# A nanobody against a putative bacterial pterin-4-alpha-carbinolamine dehydratase

The surface this nanobody covers on the dehydratase spans exposed strands, lysine-rich loops and part of a helix near the C-terminus. Because the structures are computed rather than measured, every effect on binding below is a prediction.

Target: MHDLLNENETKELLNTLSKKWSISDKFLVSNYKFKSFQNAINFINEVGKTCEDMNHHPKWTNTYDMIEIELYTHDKNGLTKKDFALAKRMDEVFKDLS

Starting nanobody: QVQLVESGGGLVQAGGSLRLSCAASGNISGINTEGWYRQTPGSQRELVATIDYQYVVDAGNTNYVDSVKGRFTISGDNAKNTVYLQMSSLKPEDTAVYYCNLVVRVIGRREAEDYWGQGTQVTVSS

Modelled complex:
Amino acid sequence: MHDLLNENETKELLNTLSKKWSISDKFLVSNYKFKSFQNAINFINEVGKTCEDMNHHPKWTNTYDMIEIELYTHDKNGLTKKDFALAKRMDEVFKDLS
Amino acid sequence: QVQLVESGGGLVQAGGSLRLSCAASGNISGINTEGWYRQTPGSQRELVATIDYQYVVDAGNTNYVDSVKGRFTISGDNAKNTVYLQMSSLKPEDTAVYYCNLVVRVIGRREAEDYWGQGTQVTVSS
Repeated sequence: MHDLLNENETKELLNTLSKKWSISDKFLVSNYKFKSFQNAINFINEVGKTCEDMNHHPKWTNTYDMIEIELYTHDKNGLTKKDFALAKRMDEVFKDLS
Repeated sequence: QVQLVESGGGLVQAGGSLRLSCAASGNISGINTEGWYRQTPGSQRELVATIDYQYVVDAGNTNYVDSVKGRFTISGDNAKNTVYLQMSSLKPEDTAVYYCNLVVRVIGRREAEDYWGQGTQVTVSS
């Protein structure tokens, strides 16, 4: 069940993520800087597997060695546990590639 | 929009210890670097210690100016959005105004932004 999170639930889940994550205008947002363009592409490919498994996909922008991430659950018009689960996975993939 | 509030400064005798705290609040989208700098009158602001998170998601990479290595320790507390500077074996030459610094990435902007606290005075008497 991926119901819309309230403010307290959101704050608790945000504290489980790295300092790269924050809430901006209802979106769960971050950015990652990689040592190379190839590492950024590898990140996208690896995270992409989780996106397909969860049927939950980010809005993300890759500019050379940088990726900006925006997570949101559109059919719930807010943040859900899916957003935070995907964010957690992104932190894990980034750590493995670093 | 980001506010930094330092605390923990004061007067201490040589050989003593202080712990500086810097609490961050506001809309922060990602932290590249947390740091402490210091300044004496007539001098440029000097790096004391930094934690660099640019390429990691866990513990950051720390850097210290040589004059404080082994005496000062920078650390962070993610749950409190707070960075600390533990200062021990203080010397009169450590007397300065200490400033907290955050370098953050703002979504949709190309450059990172620097944020600074107002400073906290540390005075080490001989």

Numbering is sequential along each chain, not by an antibody scheme. Each mutant is compared with the parent, the best design up to that point.

## G30Y and I107V

If G30Y and I107V are introduced, binding is predicted to weaken. In the parent, CDR1 Gly30 only grazes the target, while CDR3 Ile107 rests on target Val29. The mutant has no reliable pose, so neither the added ring nor the shortened side chain can be singled out.

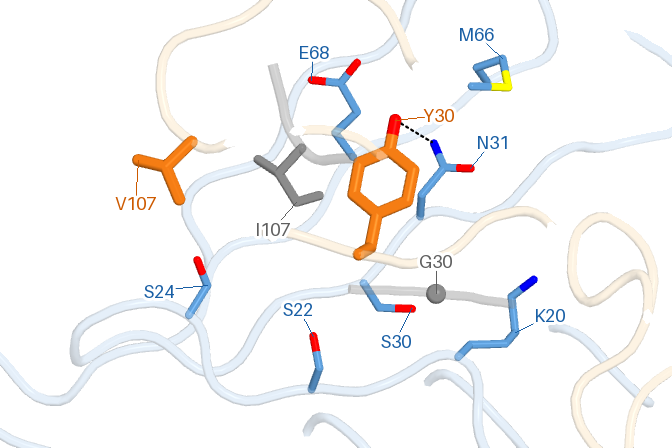
G30Y and I107V near target Ser22, Asn31 and Glu68, with old side chains gray, new ones orange and target residues blue. Throughout, dashed lines are the polar contacts of just the one model drawn; only those that persist from model to model count as bonds in the text.

## Y55I and V57Y

Predicted effect on affinity, Y55I with V57Y: detrimental. In CDR2, Tyr55 lies against target Lys33, Phe34 and Lys35, and Val57 nestles among target Ser18, Lys20, Asp91, Phe94 and Lys95. The mutant cannot be placed with confidence; tyrosine may be too bulky for valine's niche.

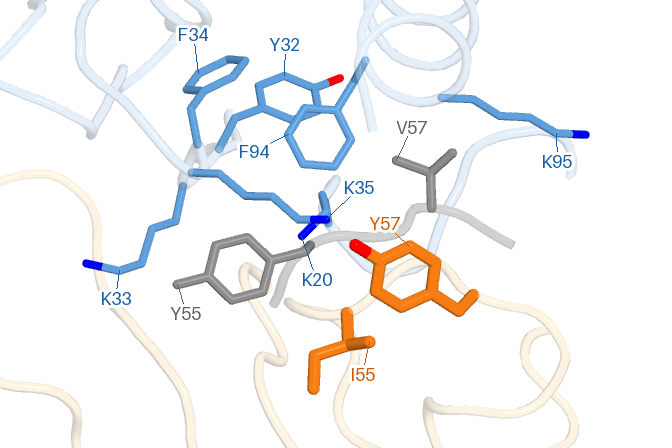
Y55I and V57Y overlaid on the parent's pose, by target Lys33, Phe34 and Phe94.

## I31W and Q54W

Bearing I31W and Q54W, the binder is expected to bind less strongly. CDR1 Ile31 brushes target Lys19, and CDR2 Gln54 leans on target Lys33. Tryptophan can pair well with lysine, but these large rings may lack room, and the binding mode becomes uncertain.

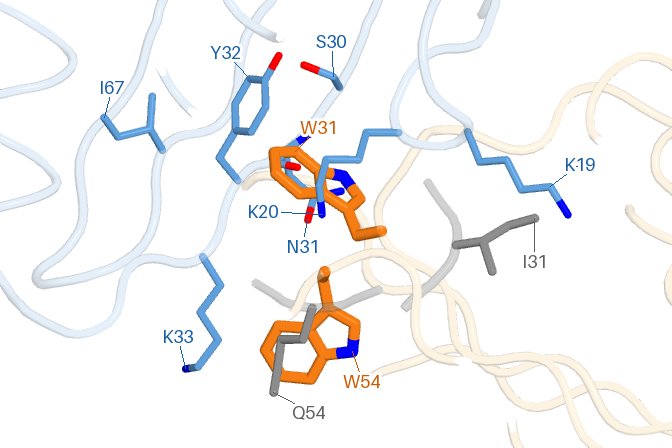
I31W and Q54W overlaid on the parent's pose, by target Lys19, Lys20 and Lys33.

## Y55E and R105Y

With Y55E and R105Y, predicted binding stays about the same, and the parent is retained. Glu55 gives up the tyrosine's packing on target Lys33 through Lys35. In CDR3, Tyr105 keeps the arginine's contacts with target Asn31 and Met66 and replaces its salt bridge to target Glu68 with packing and a hydrogen bond. Gains and losses may cancel, helped by new CDR1 hydrogen bonds.

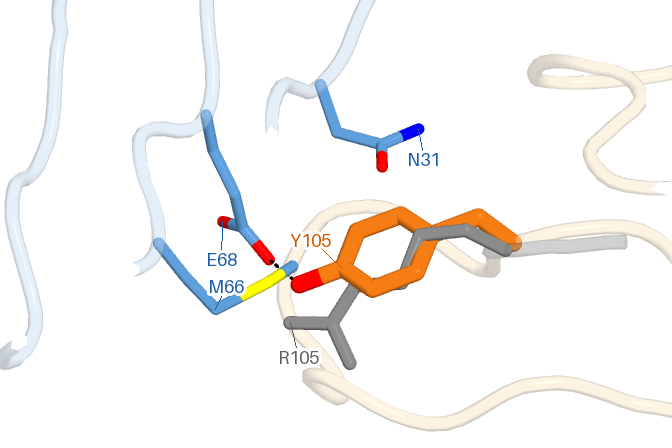
R105Y beside target Asn31, Met66 and Glu68.

## V57S and G108S

Modeled effect on affinity, V57S with G108S: detrimental. Serine offers less nonpolar surface than Val57 to target Phe94 and the nearby lysine stems, and it may stiffen CDR3 where Gly108 skims target Glu68. No dependable pose emerges to separate these possibilities.

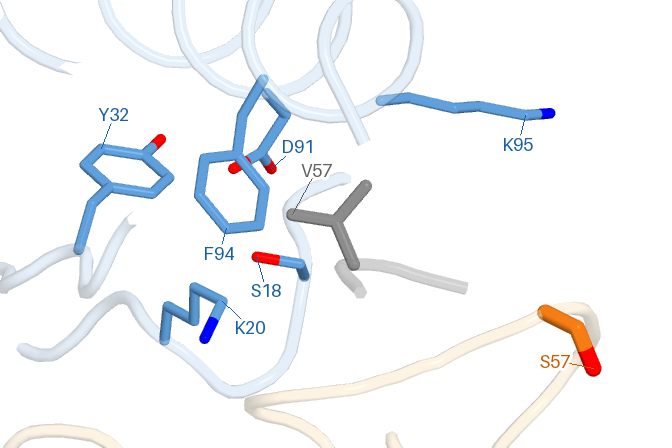
V57S overlaid on the parent's pose, among target Lys20, Phe94 and Lys95.

## Y55S and D58W

Carrying Y55S and D58W, the binder is predicted to hold the target less tightly. The swaps remove the Tyr55 ring and the charge with which CDR2 Asp58 pairs with target Lys95. Either loss could contribute, but the mutant's placement is unresolved.

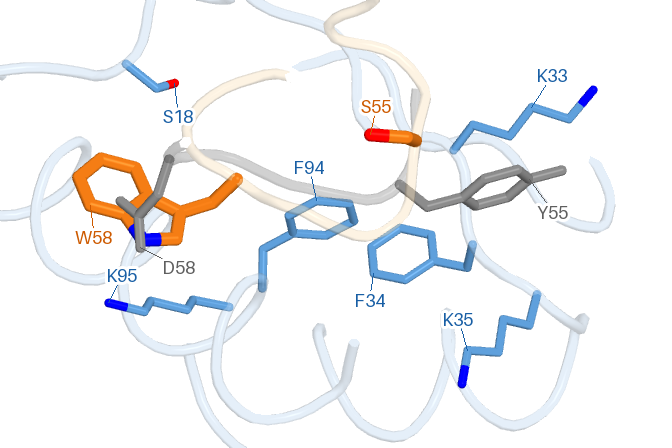
Y55S and D58W near target Lys33, Phe34 and Lys95.

## N32S and Y53N

If N32S and Y53N are made, binding is expected to weaken. CDR1 Asn32 hardly meets the target, whereas CDR2 Tyr53 lies along target Lys19 and hydrogen-bonds through the backbone to target Lys20. Losing that ring is a plausible cost, though no convincing pose confirms it.

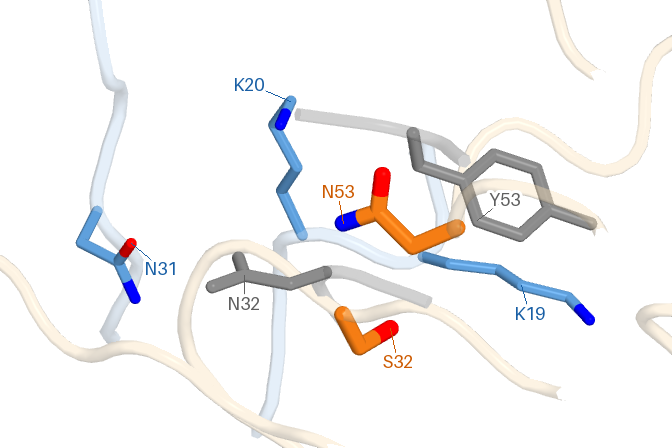
N32S and Y53N overlaid on the parent's pose, by target Lys19, Lys20 and Asn31.

## R105H and I107M

Predicted effect on affinity, R105H with I107M: beneficial. His105 retains contact with target Asn31 and Met66, and exchanges the salt bridge to target Glu68 for packing and a hydrogen bond. Met107 reaches Glu68, where isoleucine met target Val29. Close fit around this glutamate may matter more than opposite charge. Both swaps pass into the new parent.

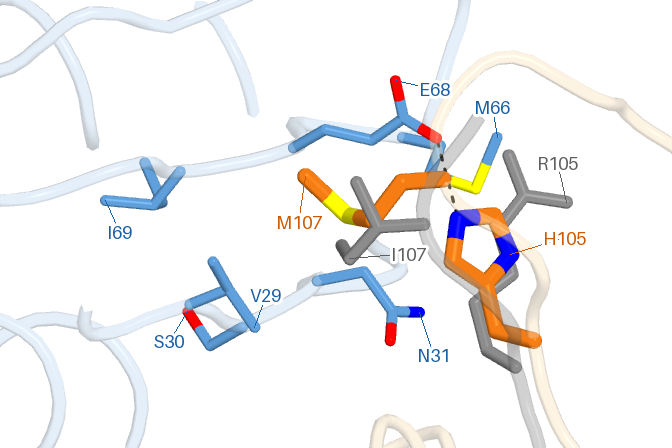
R105H and I107M against target Val29, Asn31, Met66 and Glu68.

## Y53V and D58S

Bearing Y53V and D58S, the binder is predicted to bind far less strongly. It loses the ring lying on target Lys19 and the acid paired with target Lys95, and no clear pose remains. Both positions have also changed in earlier weakened mutants, but never alone.

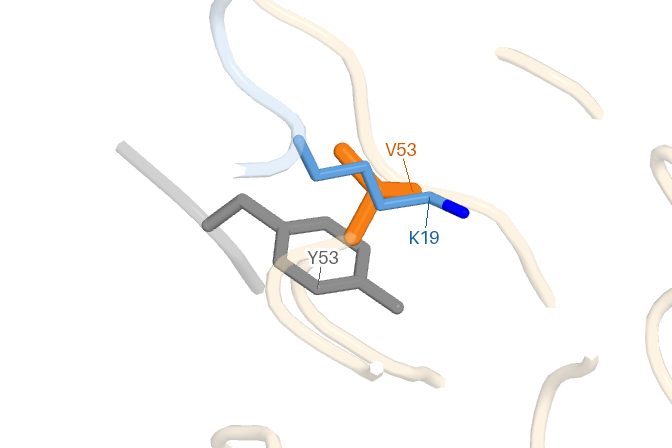
Y53V overlaid on the parent's pose, next to target Lys19.

## S29K and E34M

If S29K and E34M are introduced into CDR1, modeled binding weakens. Lys29 settles against target Ser22, which the serine only brushed. Met34, however, cannot keep the glutamate's salt bridge to target Lys19, and binder Tyr53 also slips off that lysine. These losses apparently outweigh the new contact.

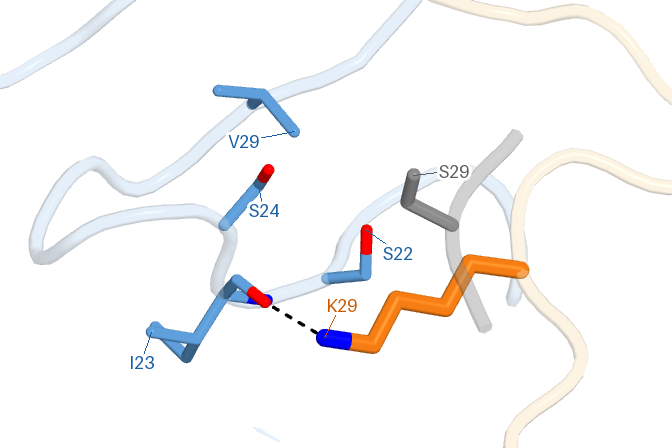
S29K near target Ser22, Ile23, Ser24 and Val29.

## N27L and V57L

Expected effect on affinity, N27L with V57L: detrimental. CDR1 position 27 stays marginal to the interface, and Leu57 touches the same target residues as valine. Neighboring binder Asp58 loses its salt bridge to target Lys95, which may contribute, but the responsible swap is unclear.

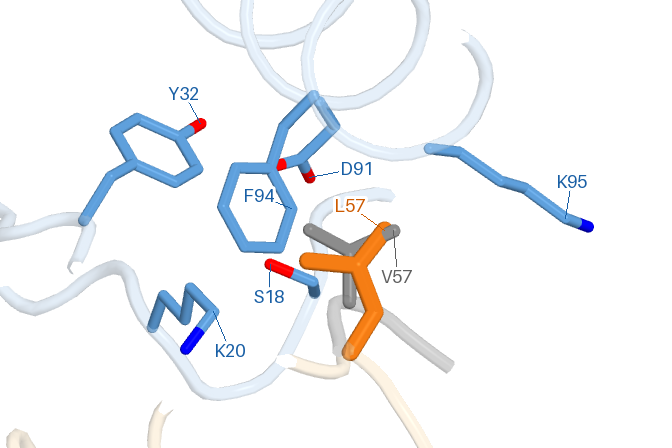
V57L among target Ser18, Lys20, Asp91, Phe94 and Lys95.

## I28V and E34R

With I28V and E34R in place, the binder is predicted to bind much more weakly. CDR1 Ile28 makes only glancing contact with target Ser22, while Arg34 puts a positive charge where glutamate paired with target Lys19. Repulsion is a reasonable inference, although the pose is undetermined.

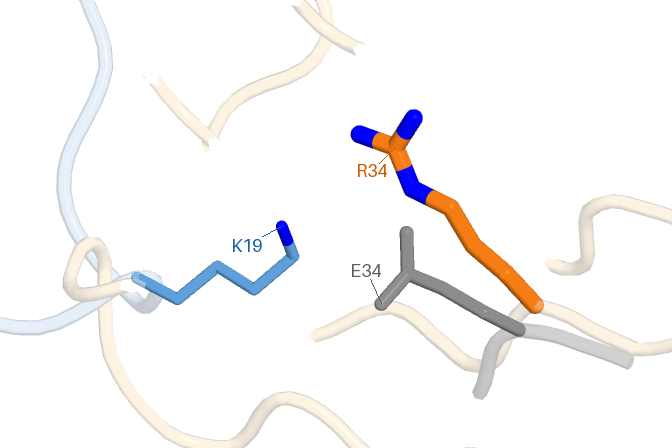
E34R overlaid on the parent's pose, next to target Lys19.

## E34M and Q54E

If E34M and Q54E are combined, predicted binding falls sharply. Methionine again removes the acid facing target Lys19. Gln54 makes a backbone hydrogen bond to target Lys20, which glutamate could in principle keep. An acid might seem suited to these lysines, yet the model finds no trustworthy arrangement.

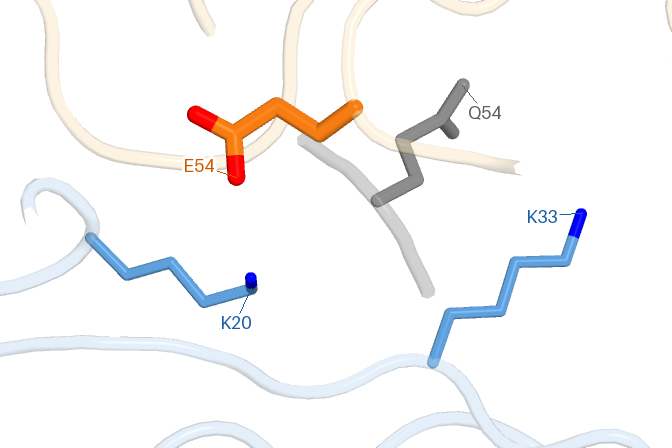
Q54E near target Lys20 and Lys33.

## V57Y and H105K

Computed effect on affinity, V57Y with H105K: strongly detrimental. Tyrosine may again crowd the niche by target Phe94, while lysine lacks the ring that His105 sets against target Asn31, Met66 and Glu68. The mutant has no settled pose, despite offering Glu68 a positive charge.

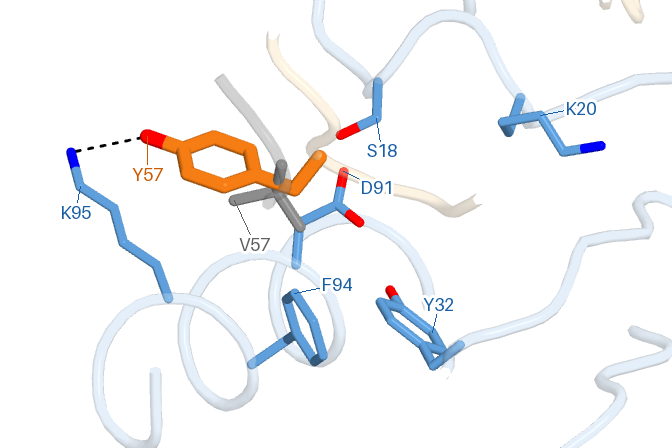
V57Y among target Lys20, Tyr32, Phe94 and Lys95.

## G30L and R110Y

Bearing G30L and R110Y, the binder is predicted to bind more strongly. Leu30 covers target Val29 and Ser30, where glycine offered little. In CDR3, Arg110 had no lasting contact, but Tyr110 lies on target Thr63 and Met66 and hydrogen-bonds to target Asp65. The wider coverage seems to outweigh losing the bridge from binder Glu34 to target Lys19. This mutant becomes the parent.

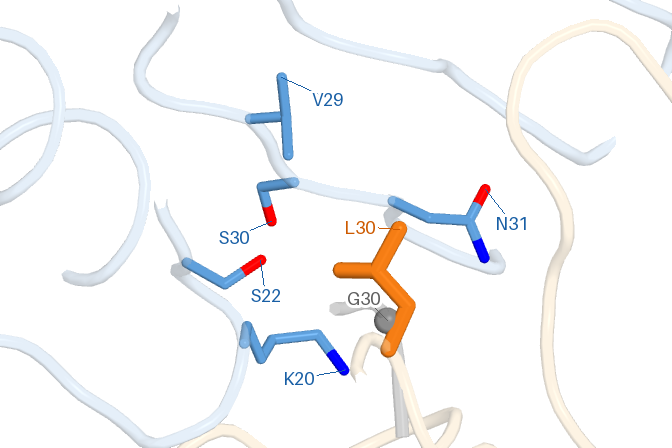
G30L near target Ser22, Val29, Ser30 and Asn31.

## M107V and G108Y

If M107V and G108Y are introduced, binding is expected to weaken. Met107 now spans target Val29 and Glu68, whereas valine scarcely reaches Glu68, suggesting that length matters here. Tyr108 merely preserves glycine's backbone hydrogen bond to Glu68, and binder Tyr110 loses target Thr63.

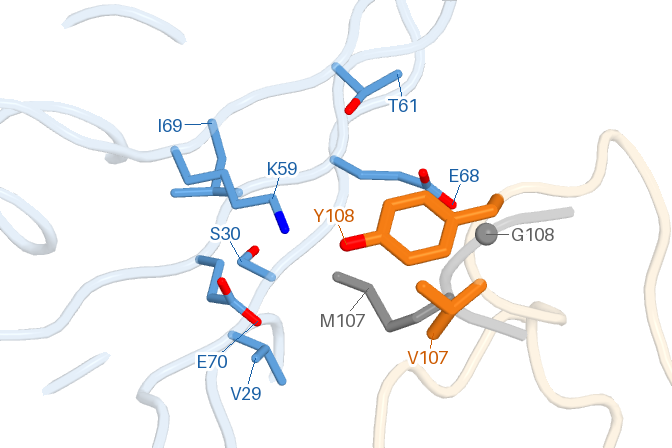
M107V and G108Y near target Val29, Glu68 and Glu70.

## V57L and V103Q

Predicted effect on affinity, V57L with V103Q: beneficial. Leu57 keeps valine's contacts and recovers target Ser18, which the parent had lost. CDR3 position 103 makes no persistent target contact with either side chain. Since V57L also appeared in a weakened mutant, the gain may depend on its context or on an indirect effect of Gln103. Both swaps are carried forward.

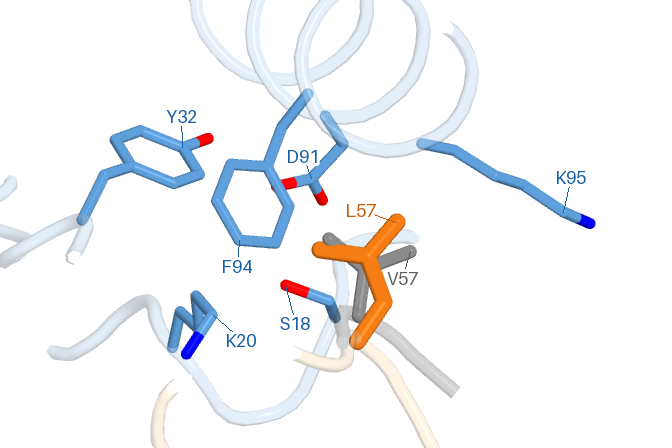
V57L surrounded by target Ser18, Lys20, Asp91, Phe94 and Lys95.

## N32A and R109N

Carrying N32A and R109N, the binder is predicted to bind far less strongly. Asn32 only grazes target Asn31, a contact alanine loses, and CDR3 position 109 remains peripheral. Elsewhere, binder His105 stops packing against target Glu68 and binder Met107 leaves target Val29. The direct contacts do not explain so large a decline; the original residues may support loop shape.

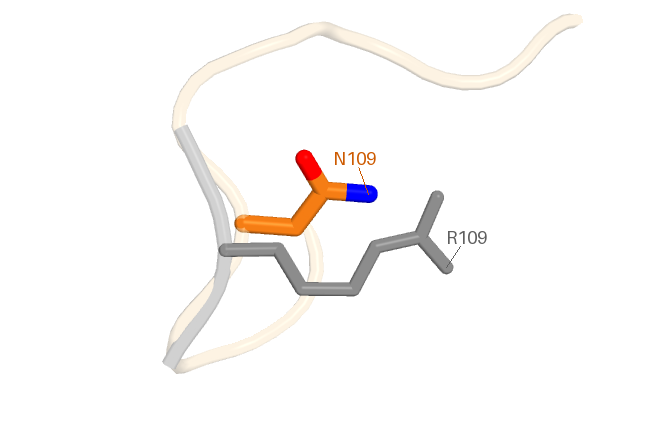
R109N, with no target residue close enough to be drawn.

## What the target wants from a binder

The best design carries G30L, V57L, V103Q, R105H, I107M and R110Y. Its predicted binding is far better than the starting nanobody's, and its modeled interface is moderately confident.

Final nanobody: QVQLVESGGGLVQAGGSLRLSCAASGNISLINTEGWYRQTPGSQRELVATIDYQYVLDAGNTNYVDSVKGRFTISGDNAKNTVYLQMSSLKPEDTAVYYCNLQVHVMGRYEAEDYWGQGTQVTVSS

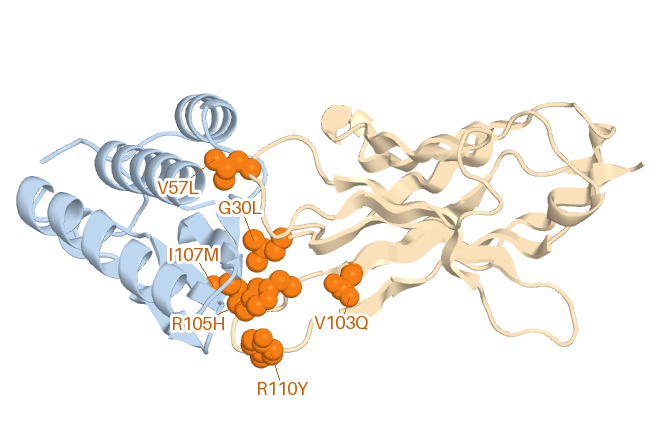
The final complex, with the target pale blue, the binder pale orange and side chains that differ from the start as orange spheres.

On the target's strands, the predictions favor close packing combined with hydrogen bonds. Binder position 105 suits a polar ring such as histidine against target Asn31, Met66 and Glu68. Position 107 suits a long, flexible nonpolar chain, position 30 a leucine over target Val29, and position 110 a tyrosine reaching target Thr63, Asp65 and Met66.

By the target's loops and helix, they favor a medium aliphatic residue at binder position 57, Tyr53 along target Lys19, and backbone hydrogen bonds from CDR2 to target Lys20. Tyr55 covers target Lys33 through Lys35, though it appears replaceable in one pairing. Binder Glu34 and Asp58 seem worth retaining, even though their salt bridges are absent from the final model.

The predictions disfavor tyrosine or serine at binder position 57, valine at 107, a positive charge at 34, and casual changes to peripheral residues such as Asn32 and Arg109. Because every swap comes paired with another, these preferences remain inferences.